The target is an immunity repressor from Actinomycetes, or possibly one domain of it. The binding site is a mostly helical patch of aromatic, aliphatic and charged side chains, and the binder is a 69-residue minibinder.

Target sequence: MPASKIVDEGEVFRWFAEGKTYEEMIALYREKYSVETTIGLWANFRRRKGMAPRTTRDLDLIPWQVQERHRWAYPLQMLRLEGRRRATGESVRGPDAVRHANFLARLSDRHEVVEYRPETPEGFFYVPRQPTDVDLVRRP

Starting binder sequence: MSIKEEAKELLKEIKKEGIENPDKLYKIIKEKYPLLAKALYGDPDNKYYSGGNGMKIEEIEKFIEKILD

Structure prediction before any mutation:
Amino acid sequence: MPASKIVDEGEVFRWFAEGKTYEEMIALYREKYSVETTIGLWANFRRRKGMAPRTTRDLDLIPWQVQERHRWAYPLQMLRLEGRRRATGESVRGPDAVRHANFLARLSDRHEVVEYRPETPEGFFYVPRQPTDVDLVRRP
Amino acid sequence: MSIKEEAKELLKEIKKEGIENPDKLYKIIKEKYPLLAKALYGDPDNKYYSGGNGMKIEEIEKFIEKILD
């Protein structure tokens, strides 16, 4: 099905940011619009819209499909450093150690988590923690 | 200007001016390249900012090369 048949692209960007699988998108689209879609349609949409492939390194810390324009965002880089640290057990080295420590201190001292809003130019926001937030991020 | 365009311009400036002083490079990035500054240093107006001048020139060049790749 051509991408031109997607009625609300903002909604679809949100689904990607929330970490929906292609199977979930097929089901959501069927439920809402009574239209059958395919894995290929959603993969093509992601590619055409310039969305970076989702990393599987640490889904607890980066549960979103991050857009290419947000690829270099500072909070995303810091979350990747923490994800690598947890996965390998290795200390963060060099100037990244200070950046990483300050990032964690901010979240802890201010009781904040990182939220991803793919429709915005900024992409990432530090927001007040809510009781349902478990770790460093607001899950979609 | 996109972050890739900022990266290209900064790389040209480093080579043309022969910038070897990390403090000078930090000031240039903060003054002229706001997207790079945000990516490299985060939010510069709070105490959790990473201290700006701690990065070596080669580390900044490596980051720029990743953006341009």

The site includes the target's loop residue W72, the nearby helical residues Y74 and Q77, and a helical stretch from P95 to R110. Every target residue mentioned here is numbered 70 or higher, so lower numbers always belong to the binder. All structures and binding outcomes are computed, with nothing measured in the lab.

Each design is built on the current lead, meaning the best binder so far, and compared with it. The starting sequence is the first lead.

With M55F+I60V, is predicted binding to the target tightened or loosened?

Prediction: Tightened, by the look of it. In a binder loop, M55 rests against the target's P95. F55 keeps that contact and also reaches R99, plausibly because a flat aromatic ring offers a good surface to both proline and arginine. Position 60, in helix 4, makes no consistent target contact as either residue. That points toward F55, though the paired substitutions cannot be credited separately. Both carry forward into the new lead.

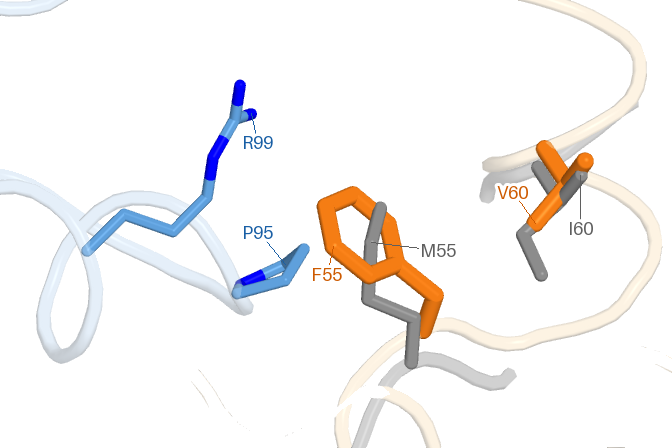
M55F+I60V with target residues P95 and R99, showing old side chains in gray, new ones in orange and the target's in blue. The close-ups each come from a single predicted structure, whose polar contacts are dashed; some don't hold up in repeat predictions, and the text doesn't count them.

Does I67E sacrifice predicted binding strength?

Prediction: Yes, a great deal of it. I67, in binder helix 4, lies against the target's W72. With glutamate there, the binder has no reliable placement on the target. A likely reason is that a charged group that prefers water replaces a greasy partner for the tryptophan ring. The lead keeps I67.

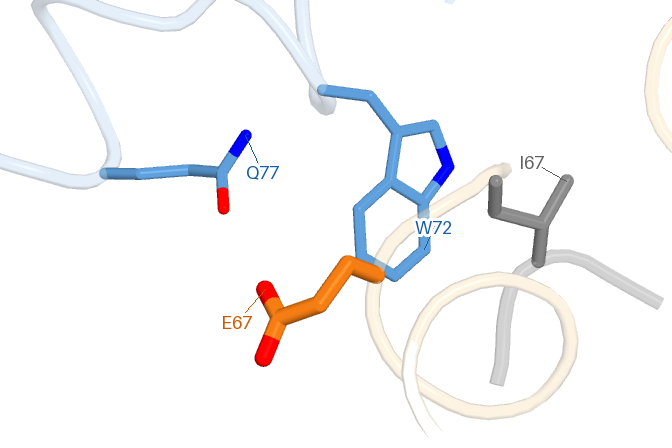
I67E overlaid on the lead's pose, with target residues W72 and Q77.

Relative to the current lead, would Y48W be expected to raise or lower binding?

Prediction: Lower it sharply, most likely. The binder's loop residue Y48 nestles against N102, A105, R106, D109 and R110 on the target and hydrogen bonds to D109. The variant yields no convincing complex. Tryptophan is still aromatic, but it is bulkier and lacks tyrosine's hydroxyl, so it may spoil both the fit and the hydrogen bond.

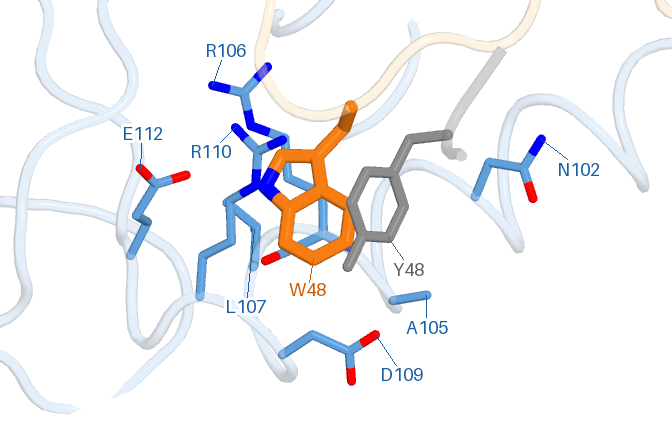
Y48W overlaid on the lead's pose, with target residues including N102, R106, D109 and R110.

With Y48W+Y49F, does modelled binding tighten or loosen?

Prediction: It appears to loosen greatly. The neighboring loop residue Y49 only grazes the target's N102, and phenylalanine removes its hydroxyl. That does not make up for replacing Y48 and its broad contacts, and the binding position is again uncertain. Since Y48W is damaging alone, this says little about Y49F.

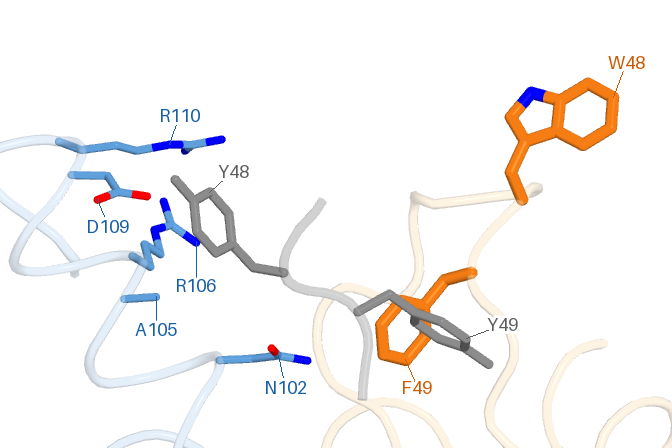
Y48W+Y49F overlaid on the lead's pose, with target residues N102, A105, R106, D109 and R110.

Does S50P+G54V come at a cost in computed binding strength?

Prediction: No, strength improves. Both positions are in a binder loop. G54 has only a glancing contact with the target's P95, whereas V54 sits against both P95 and V98. Meanwhile, position 50 gives up serine's contact with R99, and the proline just brushes N102. Valine plausibly adds useful nonpolar surface and proline may stiffen the loop, but neither is tested alone. Both join the lead.

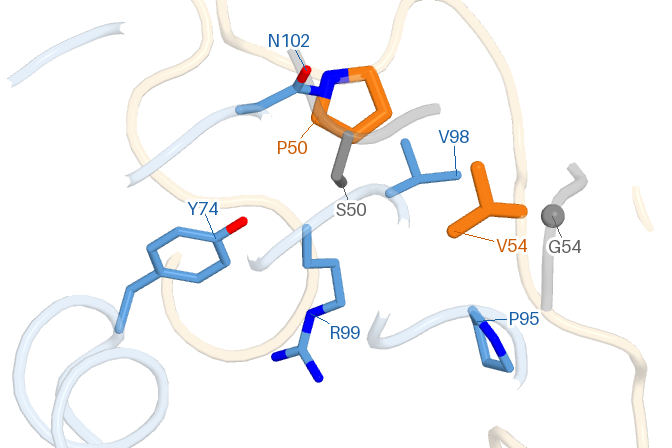
S50P+G54V with target residues Y74, P95, V98, R99 and N102.

On this updated lead, would Y48W be expected to raise or lower binding?

Prediction: Lower it, most likely, and by a wide margin. Here Y48 lies along the target's N102, A105, R106 and D109, with a backbone hydrogen bond to N102 and another hydrogen bond to D109. Tryptophan once more leaves no dependable bound arrangement, so the nearby loop changes do not seem to make the larger ring acceptable.

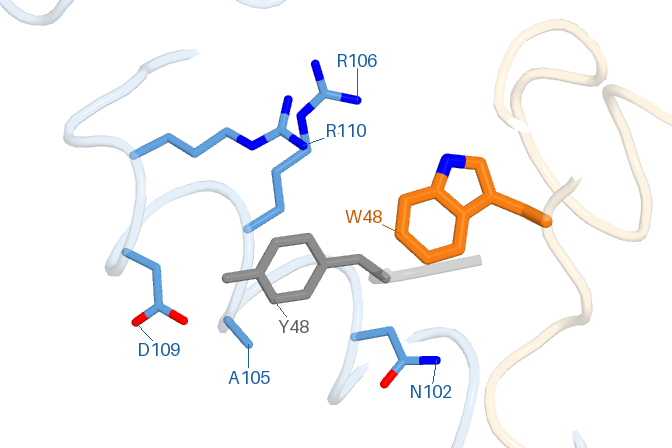
Y48W overlaid on the lead's pose, with target residues N102, A105, R106, D109 and R110.

With F55N, is the predicted hold on the target tighter or looser?

Prediction: Much looser, it seems. The binder's F55 spans the target's P95 and R99, while the asparagine variant cannot be placed with confidence. A small polar amide probably cannot cover the surface that the ring does. F55 stays.

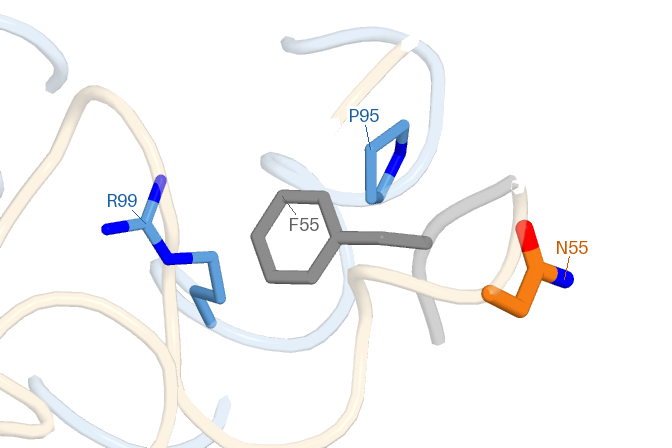
F55N overlaid on the lead's pose, with target residues P95 and R99.

Does A39K+K66R sacrifice modelled binding strength?

Prediction: Yes, heavily. A39, in binder helix 3, makes backbone hydrogen bonds to the target's Q77 and R99, and K66, in helix 4, leans on W72. No clear binding mode emerges for the pair. Backbone bonds require a close approach, which a long, charged lysine could obstruct. K66R preserves charge but changes shape, and may share the blame.

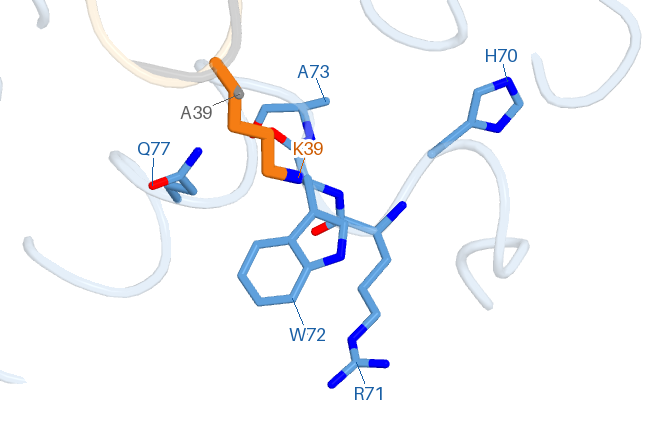
A39K overlaid on the lead's pose, with target residues including W72, A73 and Q77.

Compared with the current lead, should D43N+E59Q raise or lower predicted binding?

Prediction: Lower it substantially, in all likelihood. The binder's loop residue D43 forms a salt bridge with the target's R106, and E59 in helix 4 contacts P95. Turning both acids into neutral amides leaves the complex poorly defined. The shapes hardly change, so lost attraction to an arginine-rich site is a reasonable explanation, though the share due to each substitution is unknown.

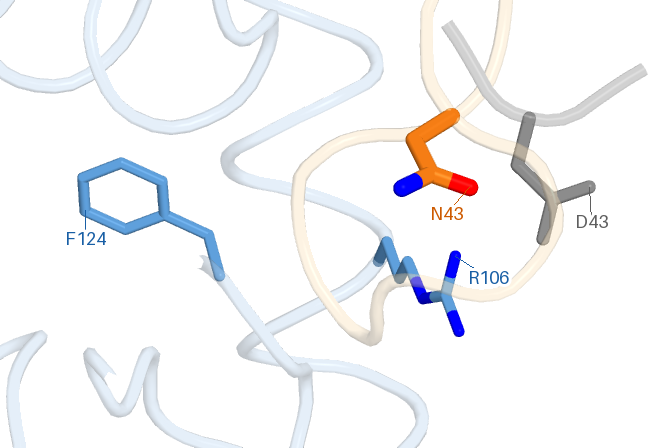
D43N overlaid on the lead's pose, with target residues R106 and F124.

With L40Y+P50V, is computed binding tightened or loosened?

Prediction: Greatly loosened, by the look of it. L40 in binder helix 3 makes a backbone hydrogen bond to the target's R99, while P50 only skims N102. The variant has no trustworthy docking position. A bulky tyrosine might displace the helix backbone, or losing proline might relax the loop, and this design cannot distinguish the two.

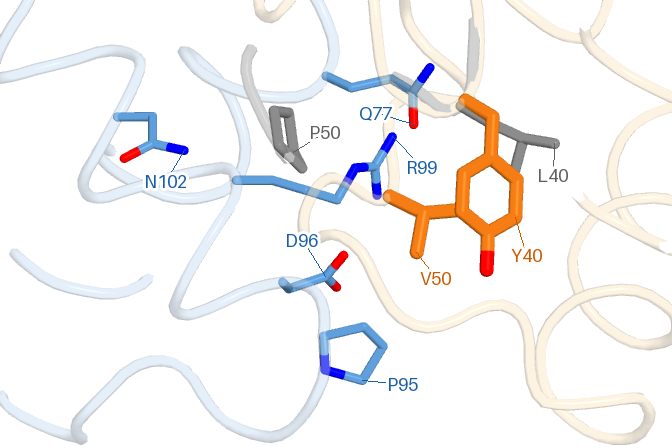
L40Y+P50V overlaid on the lead's pose, with target residues including Q77, R99 and N102.

Does F55Y give up any predicted binding strength?

Prediction: Yes, a large amount. Tyrosine adds just a hydroxyl to the ring that covers the target's P95 and R99, yet the binder's placement becomes unreliable. The hydroxyl may lack room or a good partner. Together with F55N, this suggests that position 55 prefers a nonpolar side chain.

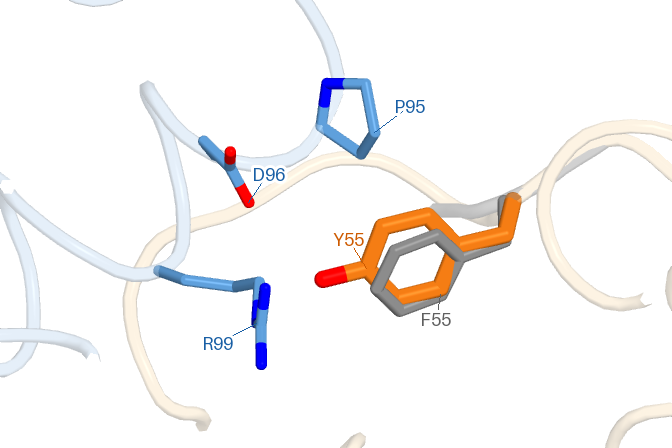
F55Y overlaid on the lead's pose, with target residues P95, D96 and R99.

Relative to the current lead, would K38L be expected to raise or lower binding?

Prediction: Lower it steeply, most likely. Position 38, in binder helix 3, makes only marginal contact with the target's Y74 as either lysine or leucine. However, the binder shifts on the target, losing the salt bridge from D43 to R106 and the contact between V54 and V98. Those losses could account for the drop, but the local contacts do not explain the shift.

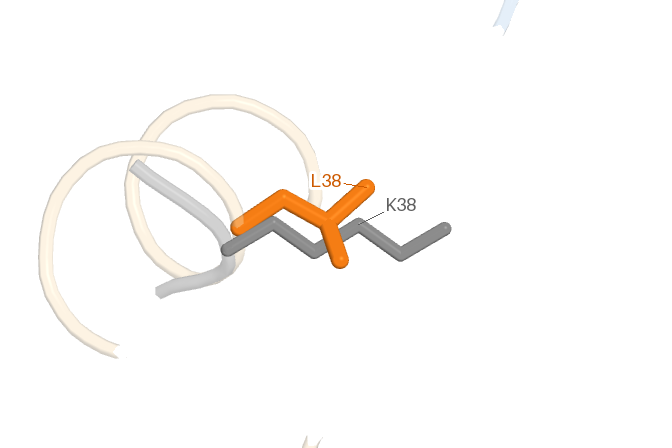
K38L, with no target residue close enough to be drawn.

With P50R+K66R, does modelled binding become tighter or looser?

Prediction: Far looser, apparently. In the lead, P50 lightly touches the target's N102 and K66 rests on W72. With two arginines, no credible complex is found. R50 may free the loop while bringing positive charge near the target's own arginines. K66R has now appeared in two poorly scoring pairs, but its own effect remains unresolved.

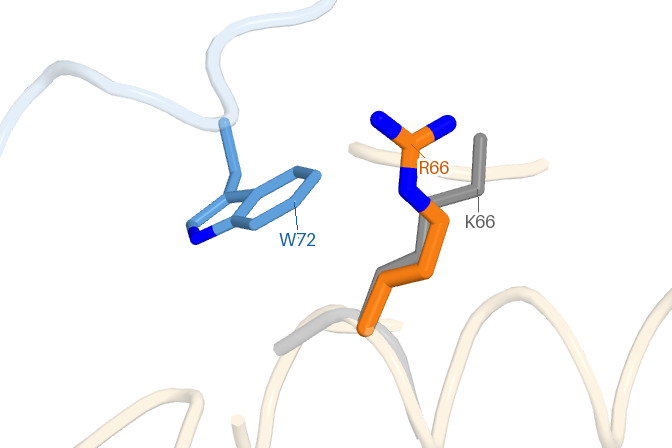
K66R overlaid on the lead's pose, with target residue W72.

Does I67L sacrifice computed binding strength?

Prediction: Yes, and the loss is large. Leucine matches isoleucine in size and greasiness, yet swapping it in beside the target's W72 leaves the binding mode in doubt. Being hydrophobic is evidently not enough. Isoleucine branches closer to the backbone than either leucine or glutamate, and that shape may be what fits here.

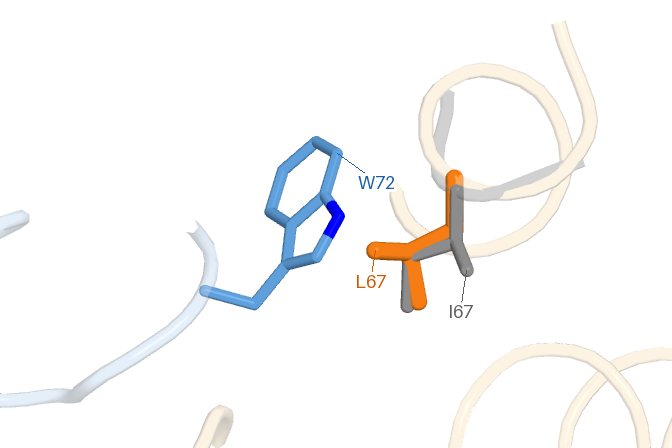
I67L overlaid on the lead's pose, with target residue W72.

Against the current lead, would K38E be expected to raise or lower binding?

Prediction: Raise it, most likely. Where K38 scarcely reaches the target's Y74, E38 settles against it and hydrogen bonds to its backbone. Elsewhere, the binder's A39 gains contact with W72, and P50 with R99. A carboxylate can accept a hydrogen bond from a backbone NH, which lysine and leucine side chains cannot, and that may explain the preference. K38E joins the lead.

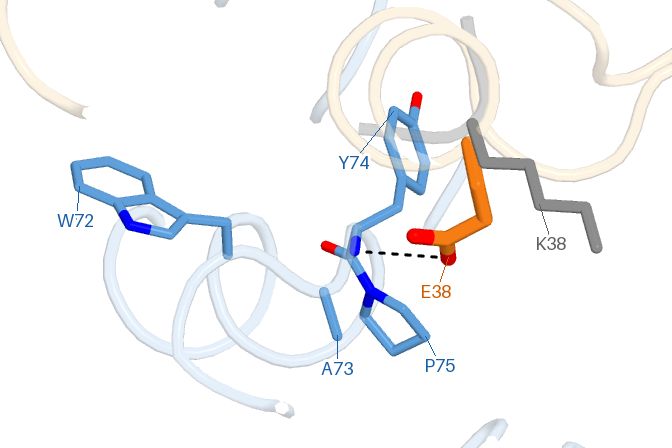
K38E with target residues W72, A73, Y74 and P75.

With G42A+Y48D, is predicted binding tightened or loosened?

Prediction: Severely loosened, it appears. The binder's loop residue G42 makes slight contact with Y74, while Y48 lies along the target helix from N102 to R110. The variant has no well-supported placement. Aspartate removes the ring and could put negative charge near the target's D109, and alanine may restrict a bend that glycine allows. Either could contribute.

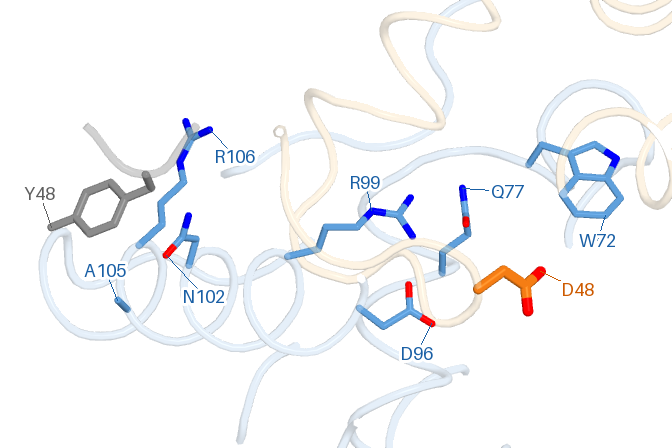
Y48D overlaid on the lead's pose, with target residues including R99, N102, A105 and R106.

Does I3M+P50W cost the binder any modelled strength?

Prediction: Yes, a lot. I3, in binder helix 1, sits against the target's W72, and P50 now rests on R99. With both replaced, the bound structure is uncertain. Methionine may be a floppier partner for W72, and tryptophan may crowd the loop against the target, but the effects cannot be separated.

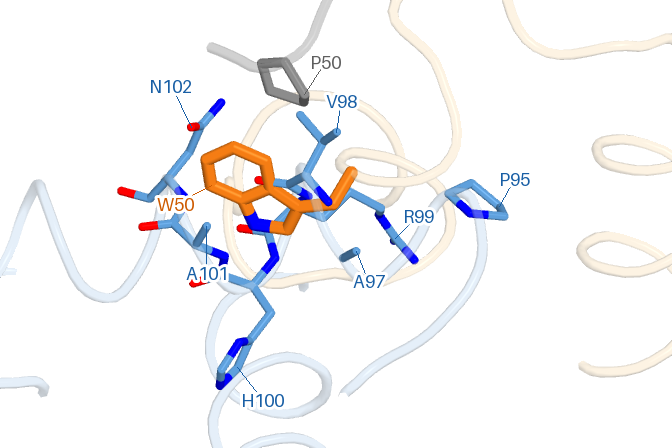
P50W overlaid on the lead's pose, with target residues including P95, V98, R99 and N102.

Relative to the current lead, is L40V expected to raise or lower binding?

Prediction: Lower it drastically, most likely. L40 hydrogen bonds to the target's R99 through its backbone, which valine could do in principle, yet the variant cannot be positioned reliably. The contacts alone do not explain this. Valine is shorter and less comfortable in helices, so leucine may be helping to hold that backbone in place.

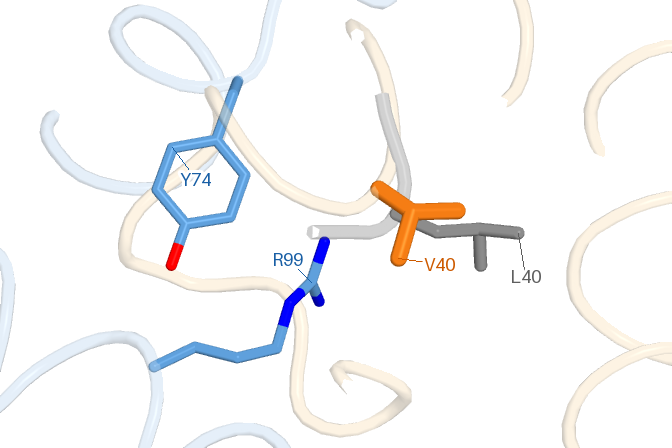
L40V overlaid on the lead's pose, with target residues Y74 and R99.

The best design overall is the lead carrying K38E+S50P+G54V+M55F+I60V. It is predicted to bind far better than the starting sequence, and its interface is modelled with confidence.

Final binder sequence: MSIKEEAKELLKEIKKEGIENPDKLYKIIKEKYPLLAEALYGDPDNKYYPGGNVFKIEEVEKFIEKILD

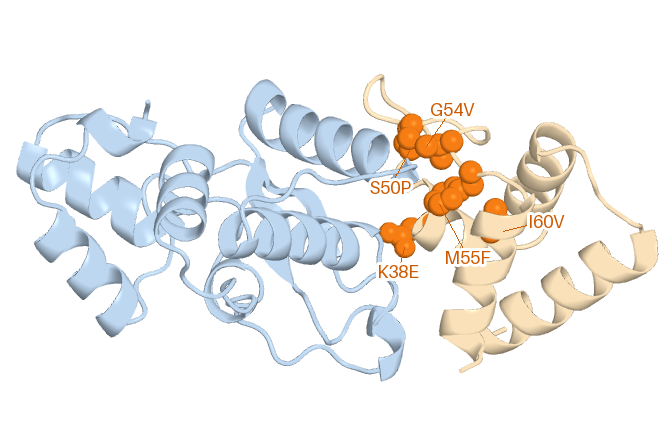
The whole final complex, with the target in pale blue, the binder in pale orange and side chains that differ from the start as orange spheres.

Against this target, the predictions favor a binder that covers the target's W72 and the surface around P95 with well-fitted nonpolar groups. W72 is met by the binder's I3, A39, F63 and I67, with isoleucine strongly preferred at 67 over leucine or glutamate. The target's P95, V98 and R99 are covered by P50, V54 and F55, with E59 alongside. Those three loop residues arrive in paired substitutions, so their individual gains are uncertain, but phenylalanine at 55 clearly outperforms asparagine and tyrosine.

The predictions also favor specific polar anchors: glutamate at 38 for the backbone of Y74, tyrosine at 48 to lie along the target helix and bond to D109, and probably an acid at 43 for R106. Alanine at 39 and leucine at 40 appear to keep the binder's backbone positioned for Q77 and R99. The predictions argue against leucine at 38, neutralizing D43 and E59 together, and, with less certainty, adding bulk at 39, 40 or 50. Even mild-looking swaps are best avoided at closely fitted positions, since Y48W, F55Y, I67L and L40V each bring a large predicted loss on their own.